# Tuning a minibinder against a thioesterase

The starting design is a 73-residue minibinder that lays three helices against its target, a thioesterase.

Target sequence: MKNWPLETEIPINWGDMDAFNHVNNIIFLRWCETARIELFRKIWGDVAINMVEILNKDGVGPILANFNINYKNPVSYPNSILIKTRVSKIGNSSFGVEHILYIKKKQPIIAAEASSIIVMVNYKSGDKFILDDQNKNMLYEFS

Starting design: SLSDEEVDRALDELREVAAEFERRYPQYRGRLSGPLGVLAAFAEDFEAAPEEEKERLARDFSSAFGRFFFLRQ

The predicted pose of the binder on its target:
């Protein structure tokens, strides 16, 4: 059974719907982005989500290397999206992040499932950053 | 383990965006060595800038590099 340690709630904006009264699929990517940024902030703090702060420190930060999403059910205003987020796997310089997006109802409905690969890099050197034990432990806390 | 190809592709894309930043902001070209020297040069200018200039510099930077924490297009 998967553990989902991070939950993010996002209200649906009426203006994000297309002519068919459904939220445009591109908006789902922004919802996942919001949840992913909250994950990074909880693991490494606010500096990790600010490129200038990263460059003022050691240059180490994340890159979104890959993103996949499967759309399950359409979404319409008025509703909210509940996004559950977890770290799915941990490599030497990378890790996976998974999301499940639910339409917030008494009987929640899966709107989408997504996965991504995050690469840790040094933005000053251009090289991948090898995760140490401390960083791996923090990622495990969100697995 | 996670794919080495995905890691390498991410690094190549970062270098491409850095090259585009250099083209858009040539004042950073050649100041510091390395494949991402323009980012380090920007960070030096940002750190040294008067507070009233930092917001403008942050906007310039975010327009080029904000996507690496967000969706790539």
């Amino acid at each position: 059974m998967k553990n989902w340690p991070l939950e993010t709630e996002i209200p649906i904006n009426w203006g994000d719907m297309d002519a068919f009264n459904h939220v445009n699929n591109i908006i789902f990517l922004r919802w996942c982005e919001t949840a992913r940024i909250e994950l990074f902030r909880k693991i490494w703090g606010d500096v990790a989500i600010n490129m200038v702060e990263i460059l003022n420190k050691d240059g180490v930060g994340p890159i979104l290397a890959n993103f996949n999403i499967n759309y399950k059910n359409p979404v319409s205003y008025p509703n909210s999206i509940l996004i559950k987020t977890r770290v799915s796997k941990i490599g030497n310089s990378s890790f996976g992040v998974e999301h499940i997006l639910y339409i917030k109802k008494k009987q929640p409905i899966i709107a989408a499932e997504a996965s991504s690969i995050i690469v840790m890099v040094n933005y000053k050197s251009g090289d991948k950053f090898i995760l140490d034990d401390q960083n791996k432990n923090m990622l495990y806390e969100f697995s | 383990s996670l794919s080495d190809e995905e890691v390498d592709r991410a690094l190549d894309e970062l270098r491409e965006v850095a090259a585009e930043f250099e083209r858009r902001y040539p004042q950073y070209r050649g100041r510091l060595s390395g494949p991402l020297g323009v980012l380090a040069a920007f960070a030096e200018d940002f750190e040294a800038a008067p507070e009233e200039e930092k917001e403008r510099l942050a906007r310039d930077f975010s327009s080029a590099f904000g996507r690496f924490f967000f969706l790539r297009q």

Every structure and every verdict on binding here is computed rather than measured.

In binder helix 1, L2, V7, A10, L11 and L14 cover a largely strand-built surface that includes target I63, V119 and V121. Helix 2 reaches target Y123 and L55. Helix 3 sets F61 and F69 against target M51, while binder F68 forms a backbone hydrogen bond with target L64. This design is the first incumbent, the one to beat.

## E6A + L36F + F42R

Q: How does E6A + L36F + F42R fare?

A: Predicted affinity decreases sharply, and no reliable pose emerges. Binder L36 rests on target Y123 and G126, where a phenyl ring may be too bulky, though the mutations are not tested separately.

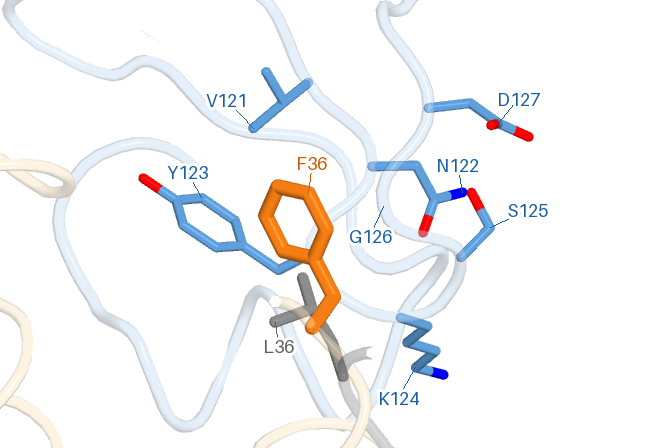
L36F near target Y123 and G126, with the old side chain gray, the new one orange and target residues blue. In every panel, a dashed line is a polar contact in that particular model; the text goes by what most predictions agree on, which may be fewer bonds.

## L2Y + P35Y + A43W + F70W

Q: What do the larger aromatics of L2Y + P35Y + A43W + F70W do?

A: They are expected to hurt, and the binder's placement becomes uncertain. All four positions already touch the target, so crowding is plausible, especially where little A43 faces target L55.

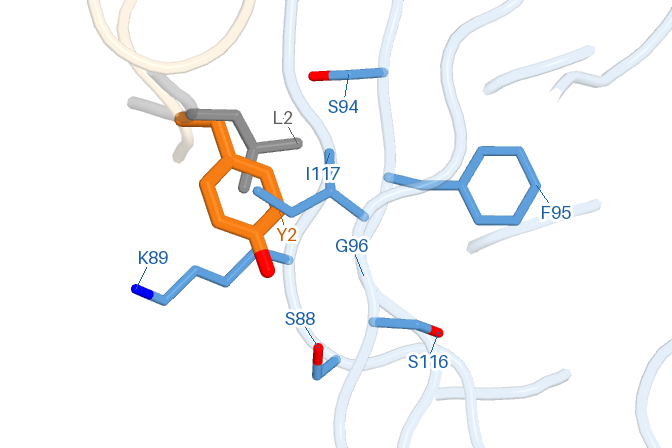
L2Y beside target K89, F95 and I117.

## L2M + L11V + L36R + F68A

Q: What follows from L2M + L11V + L36R + F68A?

A: A large decrease in predicted affinity, with no dependable pose. Shortening binder L11 and F68 probably removes nonpolar cover from target V121 and I63, while L36R puts a charge at a packing position.

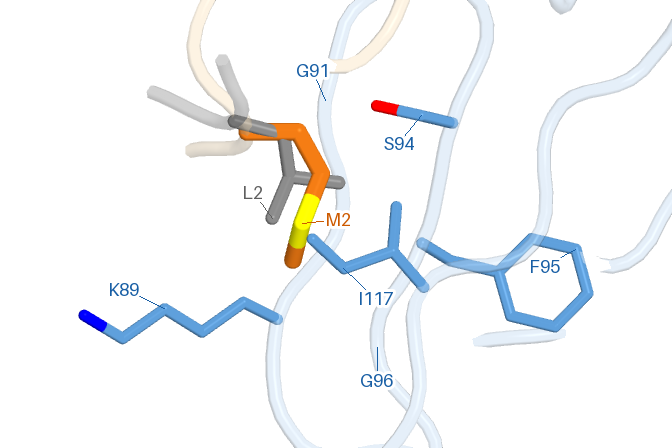
L2M beside target K89, S94 and F95.

## L11Q + L39V

Q: Does L11Q + L39V help or hurt?

A: It is expected to hurt, and the complex is poorly defined. Binder L11 meets target V121 and K128, and L39 meets target L55 and Y123. Polar glutamine and shorter valine may fill those spaces less well.

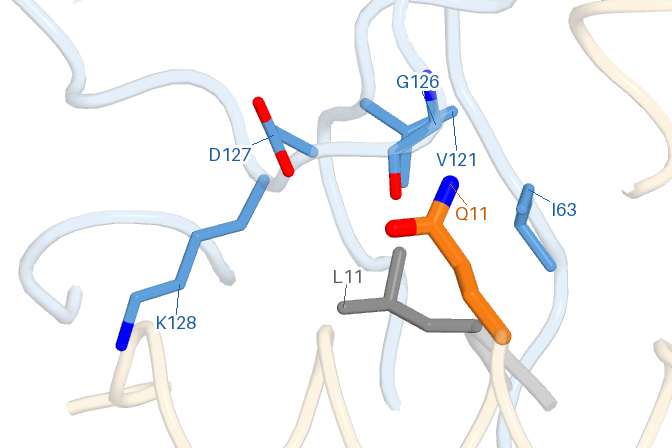
L11Q, overlaid on the earlier pose, near target V121 and K128.

## R9D + L11E + F68V + F70A

Q: Where does R9D + L11E + F68V + F70A lead?

A: Predicted affinity decreases, leaving no trustworthy pose. Binder R9 has no steady contact, so likelier causes are the charge at position 11 and the loss of rings against target I63, E33 and I37.

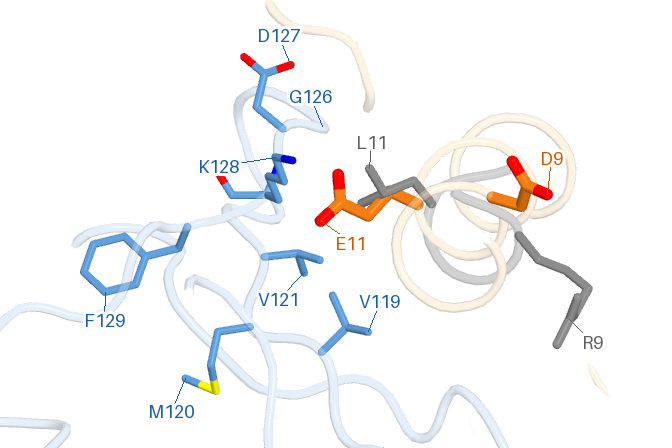
L11E and R9D, overlaid on the earlier pose, with target V121, D127 and K128.

## L36K + F46H

Q: What happens with L36K + F46H?

A: The pair is expected to hurt badly, and the binder cannot be placed reliably. Both mutations make hydrophobic contacts polar, which may suit neither target Y123 beside binder L36 nor target V52 beside binder F46.

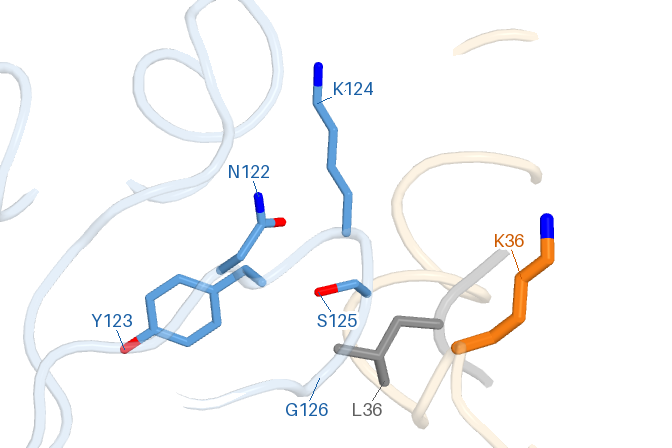
L36K beside target Y123, K124 and G126.

## L36D + A43Q + F69Y + F70P

Q: How does L36D + A43Q + F69Y + F70P compare?

A: Predicted affinity decreases steeply, without a credible pose. Binder F69 sits among nonpolar target M51, I54 and P62, where a hydroxyl could lack a partner. Burying aspartate or constraining the backbone with proline could also be costly.

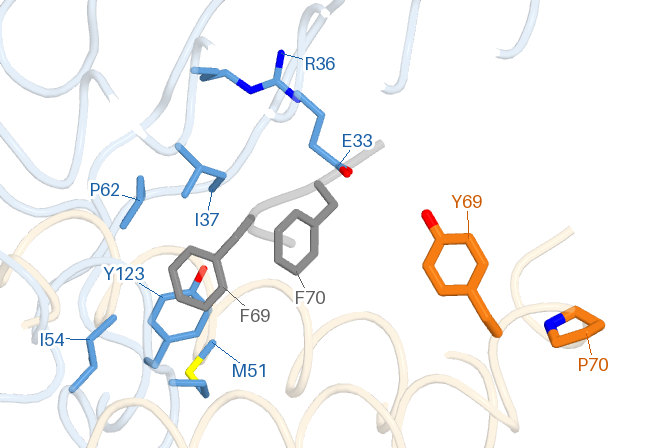
F69Y and F70P, overlaid on the earlier pose, near target I37, M51 and P62.

## L2M + A40S + E47D + L71R

Q: What is the effect of L2M + A40S + E47D + L71R?

A: Predicted affinity increases, and this candidate becomes the incumbent. Target K124 gains a salt bridge from binder D47, packing from A43 and a light touch from S40. Lysine offers both a charged tip and a greasy stem, and engaging both may outweigh the losses: M2 keeps only target K89, R71 loses a backbone hydrogen bond to target E33, and R15 loses its bond to target G126.

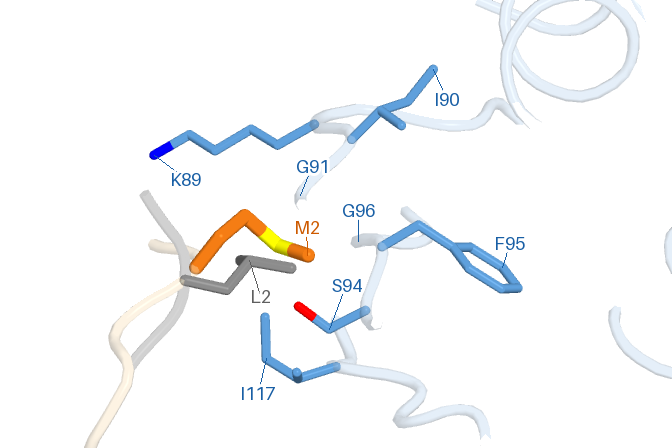
L2M near target K89, F95 and I117.

## L39S + F65W + F70M

Q: How does the new incumbent take L39S + F65W + F70M?

A: Predicted affinity decreases. In a shifted pose, the small S39 only grazes target K124, W65 loses the phenylalanine's contact with target Y123, and M70 trades target E33 for L29. A looser hold on the target's Y123 loop may be responsible.

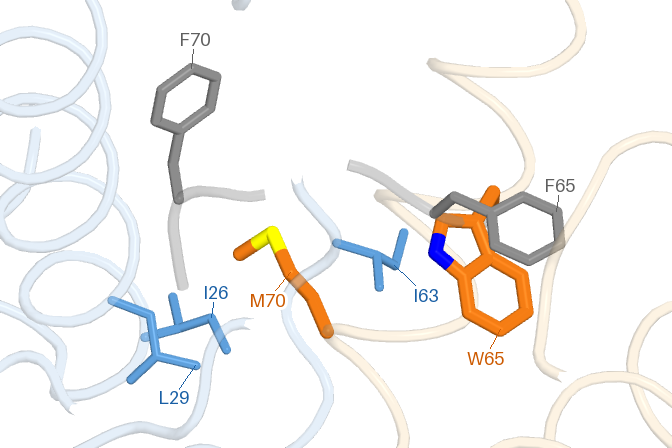
F70M and F65W with target I26, L29 and I63, the old binder overlaid on the new pose.

## M2Q + S62E

Q: What does M2Q + S62E bring?

A: It is expected to hurt. Binder Q2 hydrogen-bonds to target S94 and E62 leans on target M51, but the pose moves. Helix 1 loses its V7, A10 and L14 contacts with target K128, V119 and Y123, respectively, which may cost more than the new contacts repay.

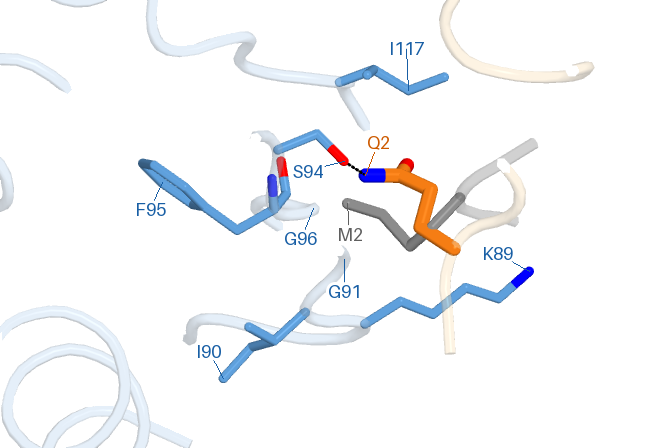
M2Q beside target K89, S94 and I117.

## F61V + F69Q

Q: What comes of F61V + F69Q?

A: Predicted affinity decreases greatly, and no clear pose remains. In the incumbent, both rings touch target M51 and Y123. A small side chain and a polar one probably cannot maintain this hydrophobic cluster.

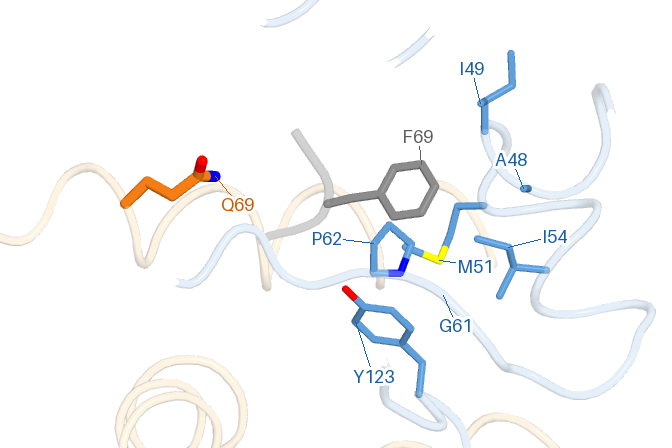
F69Q, overlaid on the earlier pose, among target M51, I54 and P62.

## L14F + F46P + F69H + R71M

Q: And L14F + F46P + F69H + R71M?

A: This candidate is expected to hurt severely, with its placement unresolved. Proline may disrupt helix 2, histidine makes position 69 more polar, and F14 may overfill the space between target I63, V121 and Y123.

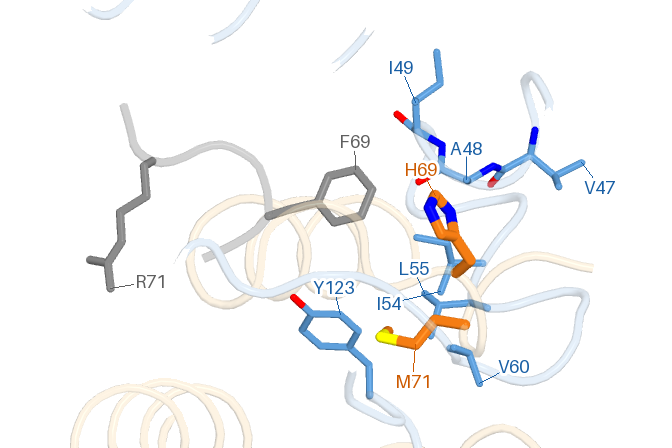
F69H and R71M, overlaid on the earlier pose, with target I49, I54 and Y123.

## F61W + R72Y

Q: Which way does F61W + R72Y move things?

A: Toward much lower predicted affinity. The binder shifts, and W61 keeps none of the phenylalanine's contacts with target M51, L55 and Y123, although Y72 finds target I26 and L29. Together with the F61V candidate, this suggests a site sized for phenylalanine.

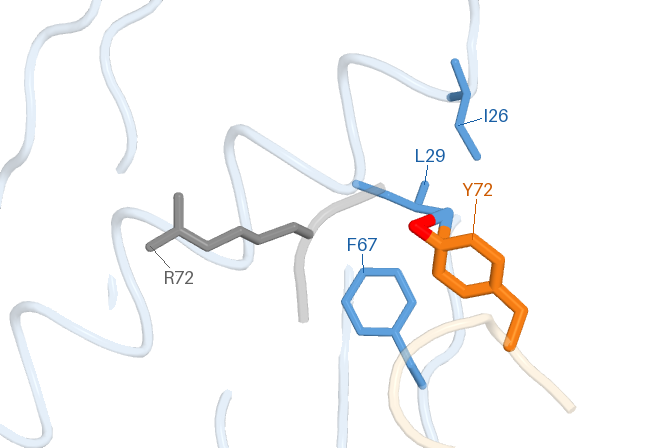
R72Y near target I26, L29 and F67, the old binder overlaid on the new pose.

## E55W + R71K

Q: How does E55W + R71K turn out?

A: Predicted affinity decreases. Binder W55 settles against target V52, while K71 only brushes target E33. The accompanying shift takes binder V7 and L11 off target K128, and a new salt bridge from binder D8 to that lysine apparently does not compensate.

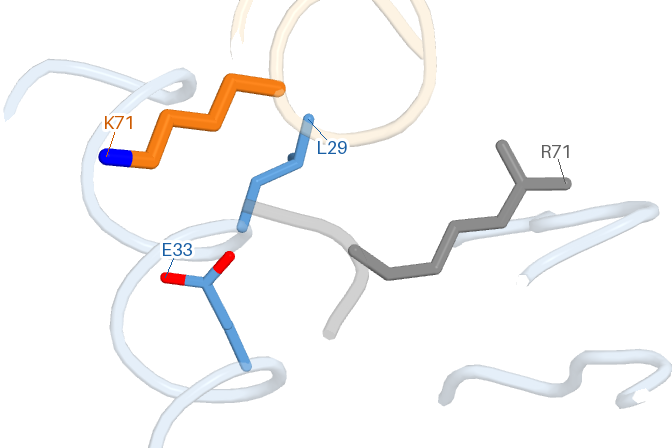
R71K near target L29 and E33, the old binder overlaid on the new pose.

## L32D + P35G

Q: What do the loop mutations L32D + P35G do?

A: They are expected to help, and both join the incumbent. Neither position steadily touches the target before or after. Elsewhere, binder F46 gains target V52 and D47 loses its salt bridge. The contacts do not explain the gain, though glycine might let the loop relax.

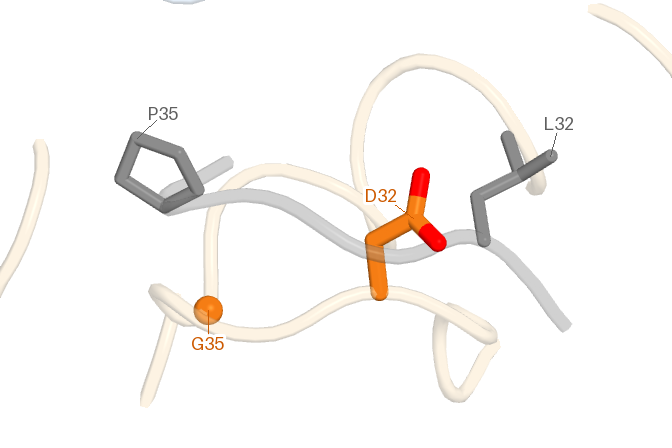
L32D and P35G, with no target residue close enough to draw.

## V7I + K54R + F68A

Q: What results from V7I + K54R + F68A?

A: A steep decrease in predicted affinity. The pose shifts, and binder A68 has neither the packing with target I63 nor the backbone bond to target L64. I7 leaves target V119 and K128 for S94, while R54 stays peripheral. Alanine may be too small to hold position 68 in place.

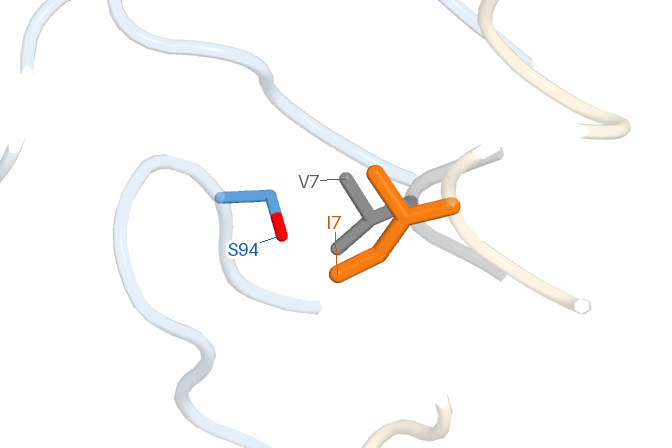
V7I beside target S94, the old binder overlaid on the new pose.

## Y25F + A64F + F68L

Q: How does Y25F + A64F + F68L fare?

A: Predicted affinity increases, and all three mutations are kept. Binder L68 preserves the contact with target I63 and the backbone bond to target L64, so these need no ring. Binder F25 and F64 make no steady target contact, but L36 now meets target G126 and D47 regains its salt bridge to target K124, as F46 lets go of target V52. No single mutation can be credited.

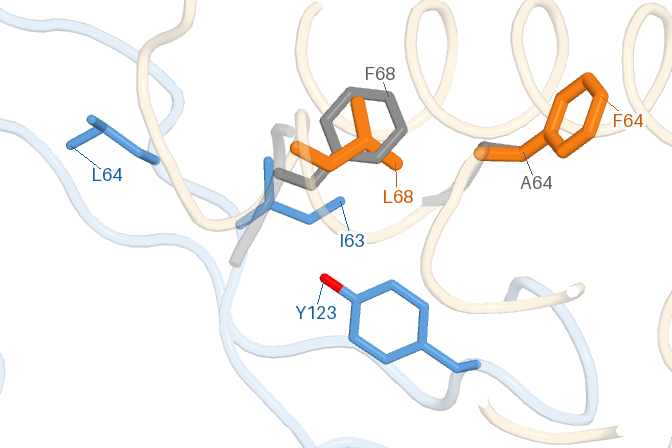
F68L and A64F with target I63, L64 and Y123.

## What this target wants

The best design carries L2M + Y25F + L32D + P35G + A40S + E47D + A64F + F68L + L71R. Its interface is confidently modelled, and its predicted affinity is far above the starting design's.

Final design: SMSDEEVDRALDELREVAAEFERRFPQYRGRDSGGLGVLSAFAEDFDAAPEEEKERLARDFSSFFGRLFFRRQ

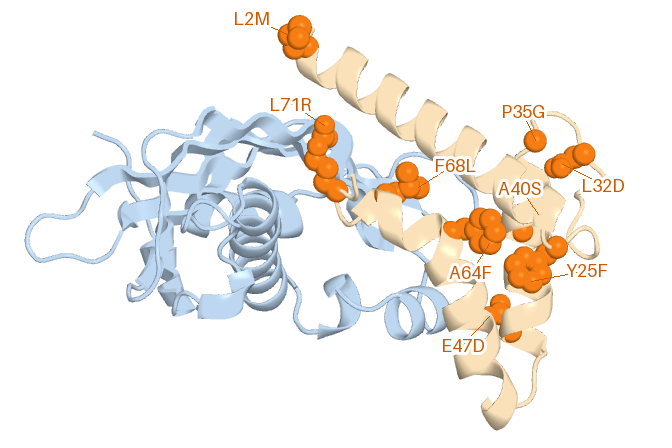
The final complex, with the target pale blue, the binder pale orange and side chains that differ from the start as orange spheres.

The predictions favor a broad hydrophobic face. Aliphatic binder V7, A10, L11 and L14 cover the target's strands and neighboring loop. Phenylalanines at binder 42, 46, 61, 65, 69 and 70 meet the target's helices and Y123. Binder position 68 suits leucine or phenylalanine, with its backbone bonded to target L64. Binder L36 rests on target G126, and target K124 is held by nonpolar L39 and A43, the backbone of S40 and acidic D47.

Because mutations always come in groups, the cautions are inferences. The predictions disfavor replacing binder L11, L36, F61, F69 or F70, shrinking position 39, or cutting position 68 down to alanine or valine. They also disfavor new peripheral contacts that come with helix 1 slipping from its seat.